Researcher: The target is an NlpC/P60 family protein from Bacteroidales, possibly a single domain of it: MGGMTMSGVDCSGFVYNVYKDVYGISLPRNSQDIEKVVDPINDRKKLEEGDLVFFNGRSGKVNHVGIYIKDDTFVHTSTSRGVMISNLNEKYWANVYRRGGRHPELKDKKDKNKKA

The starting nanobody, numbered sequentially along its chain, is: QVQLVESGGGLVQAGGSLRLSCAASGYTDDIIVFGWFRQAPGKEREGVAAMSSSGVLRLYADSVKGRFTISRDKGKNTVYLQMDSLKPEDTATYYCAAHRSTRGGGTEVQWGQGTQVTVSS

This is the structural model for those sequences.
């Protein structure tokens, strides 16, 4: 599933690579398993930079994942368009939004990487 | 609004280095992500590097990972792209971009005018 992306992988592979490269956190490779290892965040107002945002597919299962930045804005990728910046309030993303998540190690790793 | 001015482009031999600068002026408090993009003749504009406004998240295209480094001035008004081990394939016009959220739930992008980078073999 490689393509012309900034990471060269699909959405979960992008998140996997960013978490490893930026935070030193090893995530599972697919979006459904990633959701299982994070603490859920159901209130969008509690999202912080680095948190994950999950989106449903047609089956009602996690189909897409991105990394939250701020102001409802997240970074993610698709195999056809590469790295994209999108907003949770855009009609398409709002309609499929599932929930946020925070990896248990994220806070400690963000504190160490603040200057990087 | 924010205004972005790129500088630092030029002609360099393969294997060489350049440092691009993006001076940001005006209102910058609502910027979410700074980015560098490039466009070669006959190709679509592509993302090269991005950095969250906090500086913590830094992202690179696979084609430049390990060679290019995005950074910012401690004074916060200038974003840089250090380009090392340049290849002829890096030849392009390079654009600085600032991404802002909108009240309507989308992203607005402010672009600079671009700076040319030409890498000769």
């Amino acid at each position: 599933m490689g393509g012309m992306t900034m990471s060269g992988v699909d959405c979960s592979g992008f998140v996997y690579n960013v978490y490893k490269d930026v935070y030193g956190i090893s995530l599972p490779r697919n979006s459904q398993d990633i959701e299982k290892v994070v603490d859920p965040i159901n209130d969008r107002k509690k999202l912080e930079e680095g948190d994950l945002v999950f989106f449903n597919g047609r089956s009602g299962k996690v189909n897409h994942v991105g990394i939250y930045i701020k102001d409802d804005t997240f970074v993610h990728t698709s195999t056809s368009r590469g790295v994209m910046i999108s907003n949770l309030n855009e009609k398409y993303w709002a309609n499929v939004y599932r929930r946020g998540g925070r990896h248990p190690e994220l806070k400690d790793k963000k504190d160490k990487n603040k200057k990087a | 609004q924010v205004q972005l001015v790129e500088s630092g482009g030029g002609l360099v031999q393969a294997g060489g280095s350049l440092r691009l600068s993006c001076a940001a002026s005006g209102y910058t408090d609502d910027i979410i992500v700074f980015g560098w993009f490039r466009q070669a003749p006959g190709k679509e504009r592509e993302g090269v590097a991005a950095m969250s406004s906090s500086g913590v998240l830094r992202l690179y295209a696979d084609s430049v990972k390990g060679r290019f480094t995005i950074s910012r001035d401690k004074g916060k008004n200038t974003v840089y792209l250090q380009m090392d081990s340049l290849k002829p394939e890096d030849t392009a016009t390079y654009y600085c971009a600032a991404h802002r959220s909108t009240r309507g739930g989308g992203t607005e992008v402010q672009w600079g005018q671009g700076t040319q980078v030409t890498v000769s073999s």

Modeller: The structures and binding outcomes here are all predictions, with no measured affinities behind them.

Researcher: What does swapping D to M at position 29 do to the strength of the complex?

Modeller: Nothing notable is predicted. Neither side chain at this CDR1 position makes lasting contact with the target, so we keep D29.

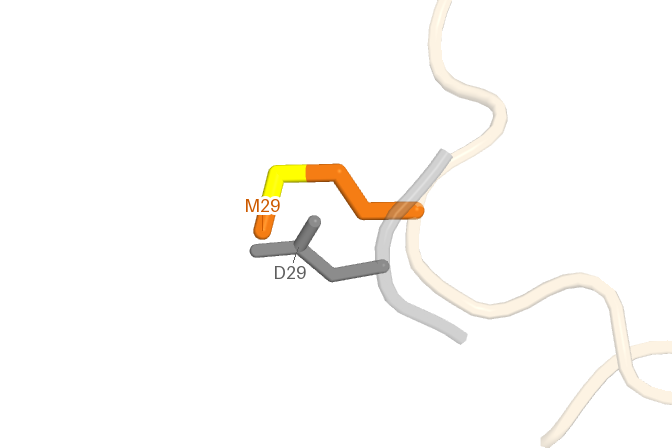
D to M at position 29, with no target residue near enough to draw; close-ups show the old side chain in gray, the new in orange and target residues in blue. These views use one predicted model apiece and draw its polar contacts as dashes; the text counts only contacts that most of the models share.

Researcher: Can V to R at position 56 be regarded as beneficial for engaging the target?

Modeller: No, it is predicted to be inconsequential. In CDR2, valine only grazes the target's V22, Y23, E49 and N113. Arginine grazes all but Y23 and forms no salt bridge with E49. The binder's T107 gains contact with target T73, without clear benefit. V56 stays.

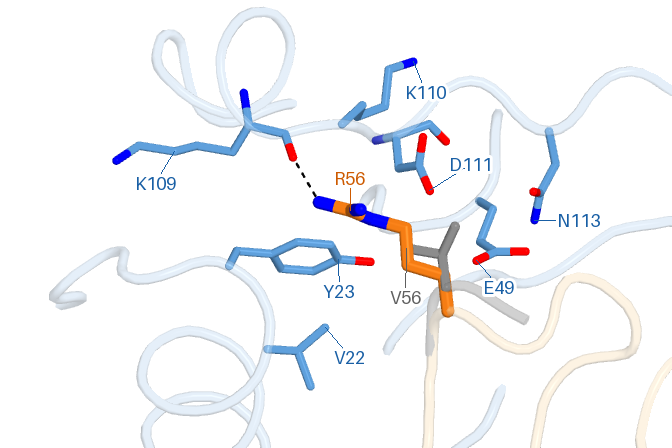
V to R at position 56, with target residues including V22, Y23, E49 and N113.

Researcher: Could G to Y at position 106 weaken the interaction?

Modeller: Unlikely; predicted binding stays similar. This CDR3 glycine just brushes the target's N87, and the much larger tyrosine does no more, so it is not adopted.

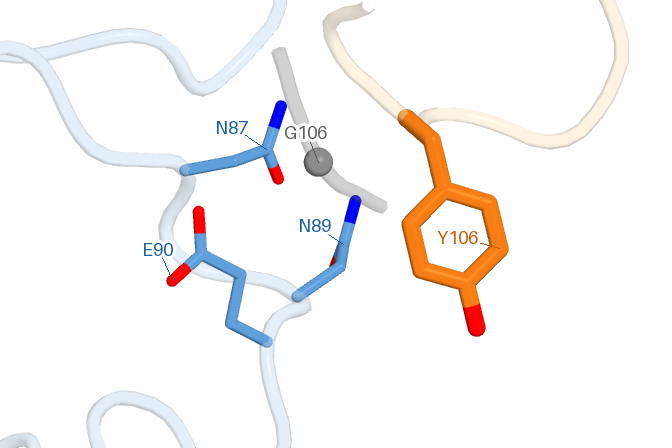
G to Y at position 106, with target N87, N89 and E90.

Researcher: What does S to A at position 52 do to the complex?

Modeller: Little, by the prediction. This CDR2 serine hydrogen-bonds to the target's E49 and rests against I69, while alanine keeps only the I69 contact. The bond appears dispensable, perhaps because the binder's S54 also bonds to E49. With nothing gained, S52 remains.

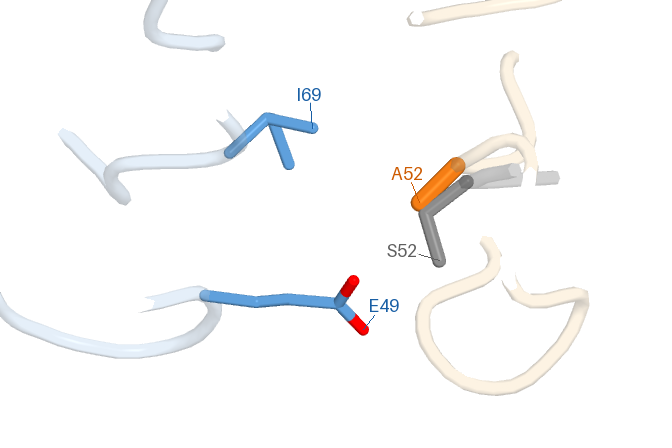
S to A at position 52, with target E49 and I69.

Researcher: Is G to Y at position 105 beneficial?

Modeller: No, the modelled effect is negligible. This CDR3 glycine lightly touches the target's N87 and N89, and tyrosine only skims N89. The ring finds no real partner, so we keep glycine.

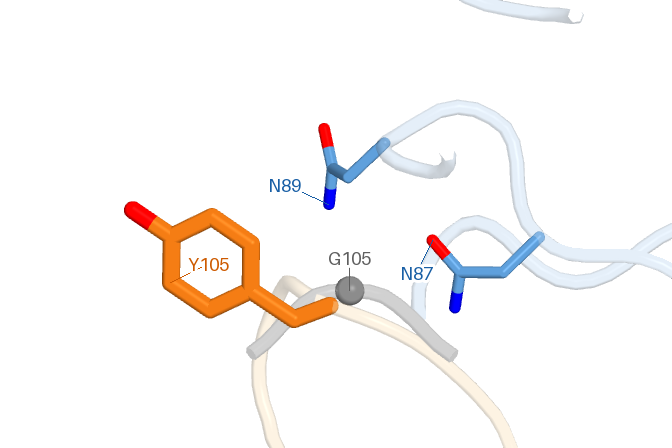
G to Y at position 105, with target N87 and N89.

Researcher: Could G to A at position 106 weaken binding?

Modeller: Probably not; it is expected to stay similar. Alanine has the same glancing contact with target N87 as glycine and tyrosine, suggesting that size matters little here. The starting sequence is still the best design so far.

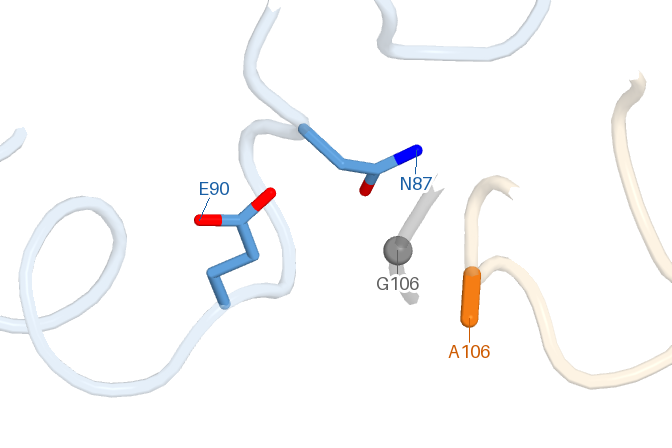
G to A at position 106, with target N87 and E90.

Researcher: What does H to Y at position 99 do to the strength of the complex?

Modeller: It is predicted to strengthen it. Both residues lie against I85, on a target strand, from their place in CDR3. Tyrosine's larger ring may cover that hydrophobic side chain better than the more polar histidine, though the contact partner is unchanged. The binder's I32 loses its contact with target I69, yet this variant becomes the best design so far.

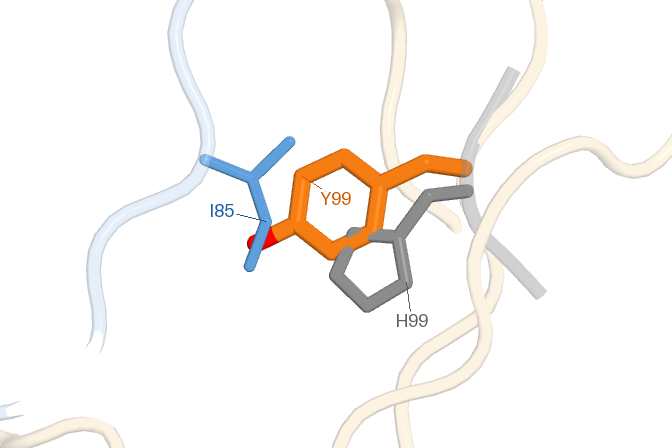
H to Y at position 99, with target I85.

Researcher: With Y99 in place, can V to I at position 56 be regarded as beneficial?

Modeller: No, it makes no real predicted difference. Like valine, isoleucine only skirts the target's V22, Y23, E49 and N113, so the extra carbon is not kept.

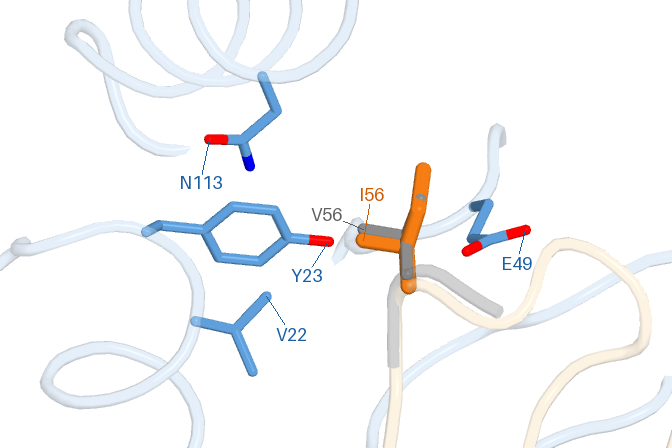
V to I at position 56, with target V22, Y23, E49 and N113.

Researcher: Could T to A at position 107 weaken the interaction?

Modeller: Yes, the prediction is weaker binding. In the best design so far, this CDR3 threonine hydrogen-bonds to the target's T73 and N87. Alanine has no hydroxyl and holds no stable contact, which probably accounts for the loss. T107 stays.

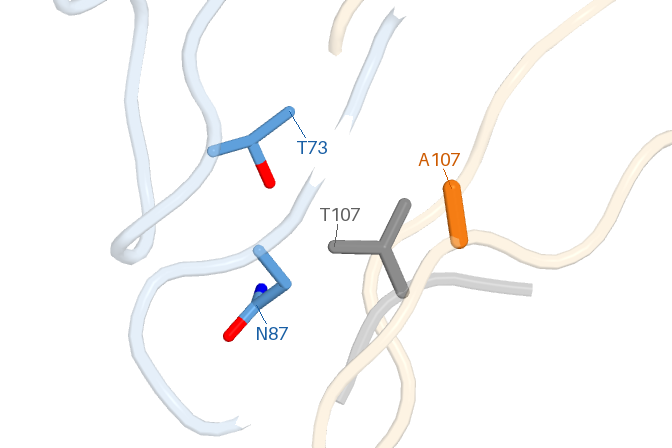
T to A at position 107, with target T73 and N87.

Researcher: What does S to N at position 101 do to the complex?

Modeller: It weakens it in the model. This CDR3 serine sits against the target's D71 and hydrogen-bonds to it. Asparagine bonds instead to the D71 backbone and to T73 and N87, and the nanobody shifts on the target. The binder's I32 regains target I69, but its L57 loses Y23, and its G105 loses backbone hydrogen bonds to N87 and N89. The longer side chain seems to make its new bonds at the expense of the surrounding fit, so we keep serine.

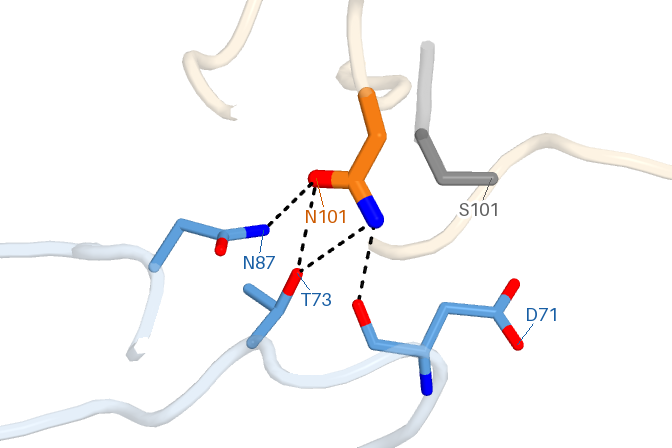
S to N at position 101, with target D71, T73 and N87.

Researcher: Can V to A at position 109 be regarded as beneficial?

Modeller: Yes, it is predicted to be beneficial. Neither residue at this CDR3 position has a persistent target contact. Elsewhere, the binder's L59 trades target V18 for V83. The effect may be indirect, but the contacts do not really explain it. A109 joins Y99 in the best design so far.

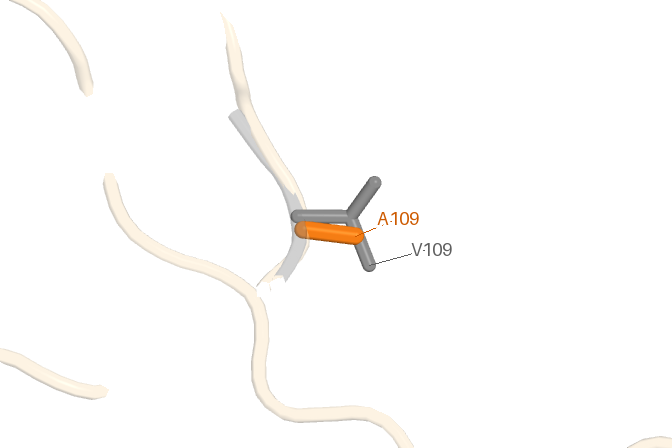
V to A at position 109, with no target residue near enough to draw.

Researcher: Could L to K at position 59 weaken the interaction?

Modeller: Yes, predicted binding falls sharply. This CDR2 leucine nestles against the target's F14, V75 and V83, a hydrophobic patch where a helix meets strands. Lysine reaches F14, V18 and V75, but brings a charge that is probably costly to bury there. New contacts from the binder's I32, E46 and L57 to target D71, R81 and I69, respectively, do not compensate. L59 stays.

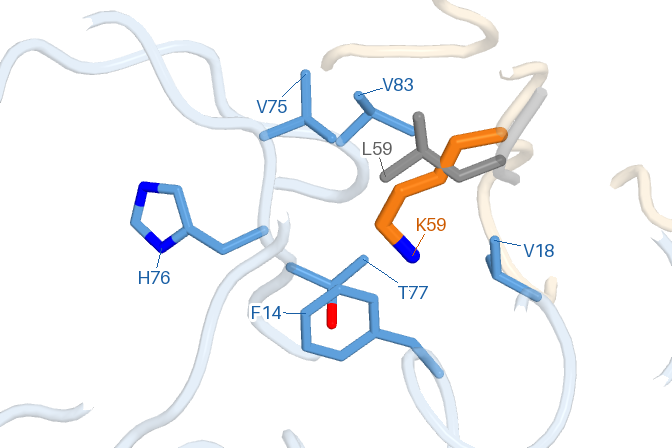
L to K at position 59, with target residues including F14, V18, V75 and V83.

Researcher: What does R to F at position 58 do to the strength of the complex?

Modeller: Nothing notable is computed. This CDR2 arginine only brushes the target's V18, whereas phenylalanine settles against V22. The added hydrophobic contact brings no clear advantage, so R58 remains.

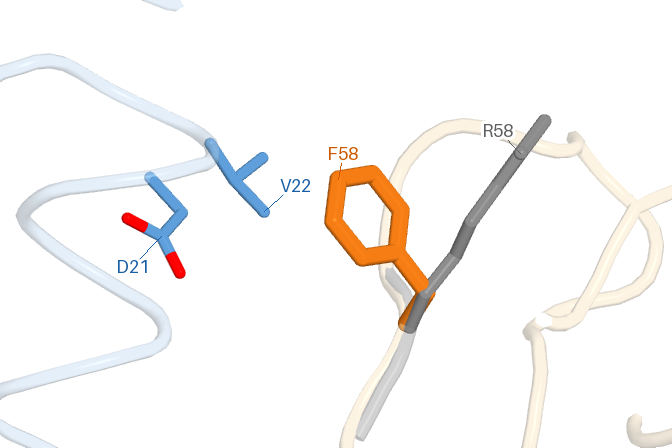
R to F at position 58, with target D21 and V22.

Researcher: Is S to I at position 54 beneficial for engaging the target?

Modeller: No, it is predicted to be detrimental. This CDR2 serine hydrogen-bonds to E49 in a target loop. Isoleucine cannot make that bond and finds no other lasting contact, while the binder's L59 slips from target V83 back to V18. Losing the hydroxyl is the likely cause, and we keep serine.

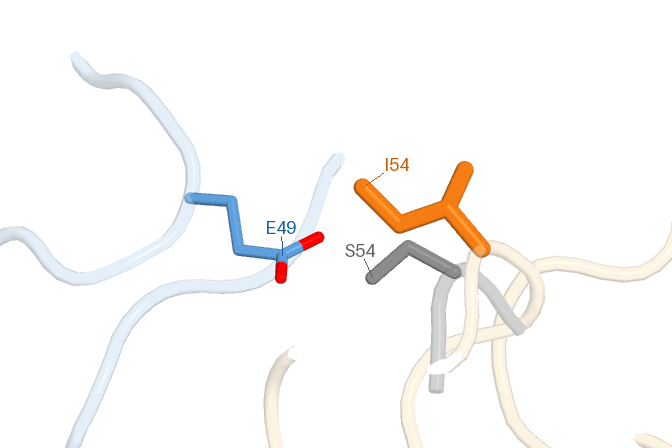
S to I at position 54, with target E49.

Researcher: Could L to M at position 57 weaken binding?

Modeller: Unlikely; the model has it about level. This CDR2 leucine lies against the target's V22, Y23, E49 and I67. Methionine keeps Y23 and I67 and exchanges the others for V18 and I69. Either nonpolar side chain seems to suit this largely hydrophobic surface, and L57 stays.

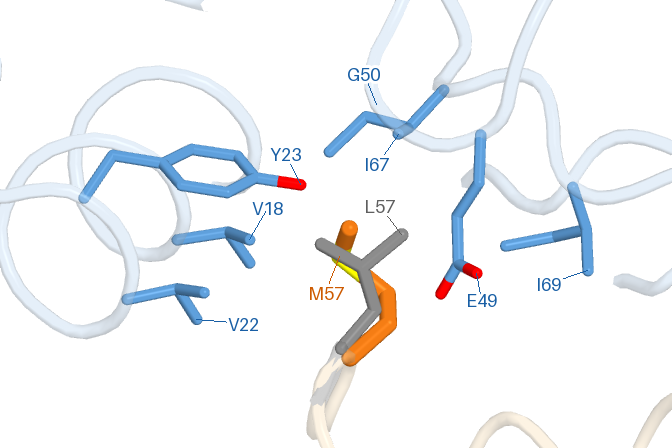
L to M at position 57, with target residues including V18, V22, Y23, E49, I67 and I69.

Researcher: Now that A109 is present, what does V to I at position 56 do?

Modeller: Again, nothing notable is predicted. Valine grazes the target's V22, Y23 and E49, and isoleucine only V22 and E49. We keep valine.

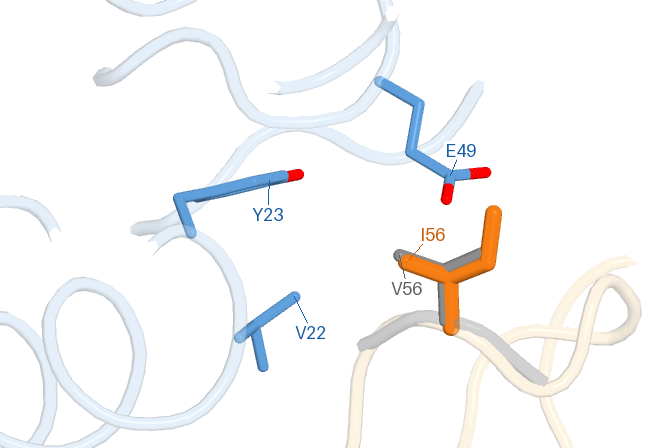
V to I at position 56, with target V22, Y23 and E49.

Researcher: Can S to T at position 54 be regarded as beneficial?

Modeller: No, it is computed to be neutral, so S54 remains. Threonine preserves the hydrogen bond to target E49. It branches near the backbone just as isoleucine does, which suggests that isoleucine's trouble is the missing hydroxyl more than the branching.

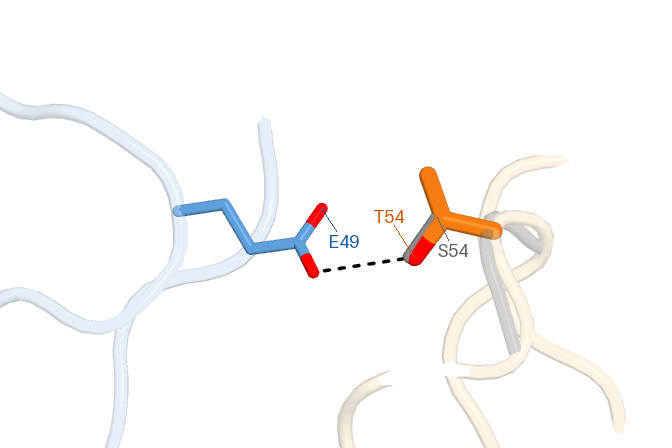
S to T at position 54, with target E49.

Researcher: Could L to R at position 57 weaken the interaction?

Modeller: Yes, the predicted loss is large. Arginine keeps leucine's contacts with the target's Y23, E49 and I67, trades V22 for I69, and adds hydrogen bonds to Y23 and the E49 backbone. The binder's I32 gains target I69, while its L59 loses V83. Since methionine is tolerated, the likely problem is a charge among hydrophobic residues, at a cost the new bonds cannot repay. L57 stays.

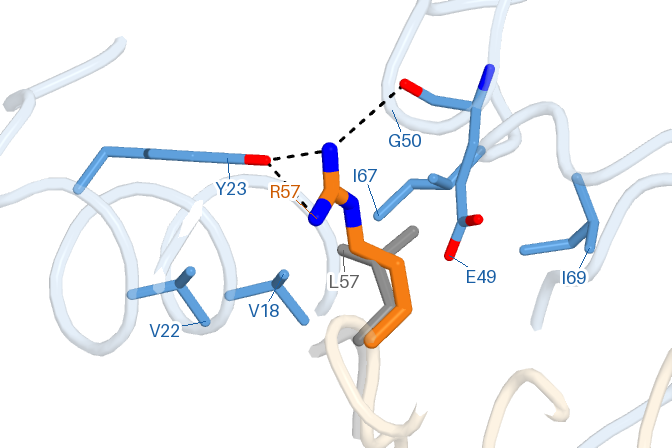
L to R at position 57, with target residues including V22, Y23, E49, I67 and I69.

Researcher: What does V to M at position 56 do to the strength of the complex?

Modeller: Nothing notable, according to the prediction. Where valine skims the target's V22, Y23 and E49, methionine leans against N113 near the target's C-terminus. That contact appears to add little, and V56 stays.

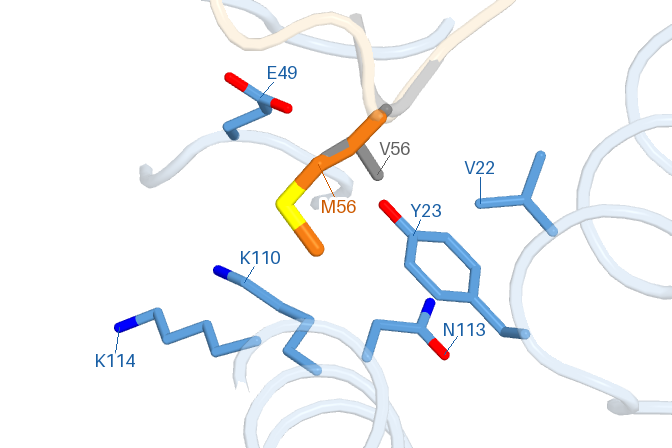
V to M at position 56, with target residues including V22, Y23, E49 and N113.

Researcher: Which design is best overall?

Modeller: The one carrying H to Y at position 99 and V to A at position 109. It has a confidently modelled interface and is predicted to bind far better than the start: QVQLVESGGGLVQAGGSLRLSCAASGYTDDIIVFGWFRQAPGKEREGVAAMSSSGVLRLYADSVKGRFTISRDKGKNTVYLQMDSLKPEDTATYYCAAYRSTRGGGTEAQWGQGTQVTVSS

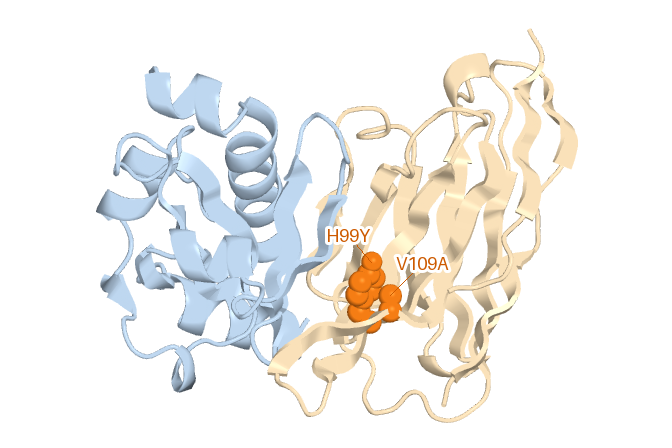
The final complex, with the target in pale blue, the binder in pale orange and the side chains that differ from the start as orange spheres.

Researcher: What does this target want from a binder?

Modeller: The predictions favor nonpolar side chains over its hydrophobic helix and strand surface. That means leucine at binder position 59 against target F14, V75 and V83, and leucine or methionine at 57 against Y23 and I67. They prefer tyrosine to histidine at 99, against target I85, and alanine to valine at 109, for reasons that remain unclear.

At the target's polar sites, they favor small hydroxyl side chains: serine or threonine at 54 for E49, serine at 101 for D71, and threonine at 107 for T73 and N87. The binder's V33 and F37 also meet target I85, its E44 forms a salt bridge with R81, and its G47 backbone bonds to R81 and V83, though no variant tests these positions.

The swaps tried at 29, 52, 56, 58, 105 and 106 make little predicted difference. The things to avoid are a positive charge at 57 or 59, losing the hydroxyl at 54 or 107, and asparagine at 101. As the variants at 57 and 101 suggest, extra hydrogen bonds can accompany weaker predicted binding when the side chain does not suit its surroundings.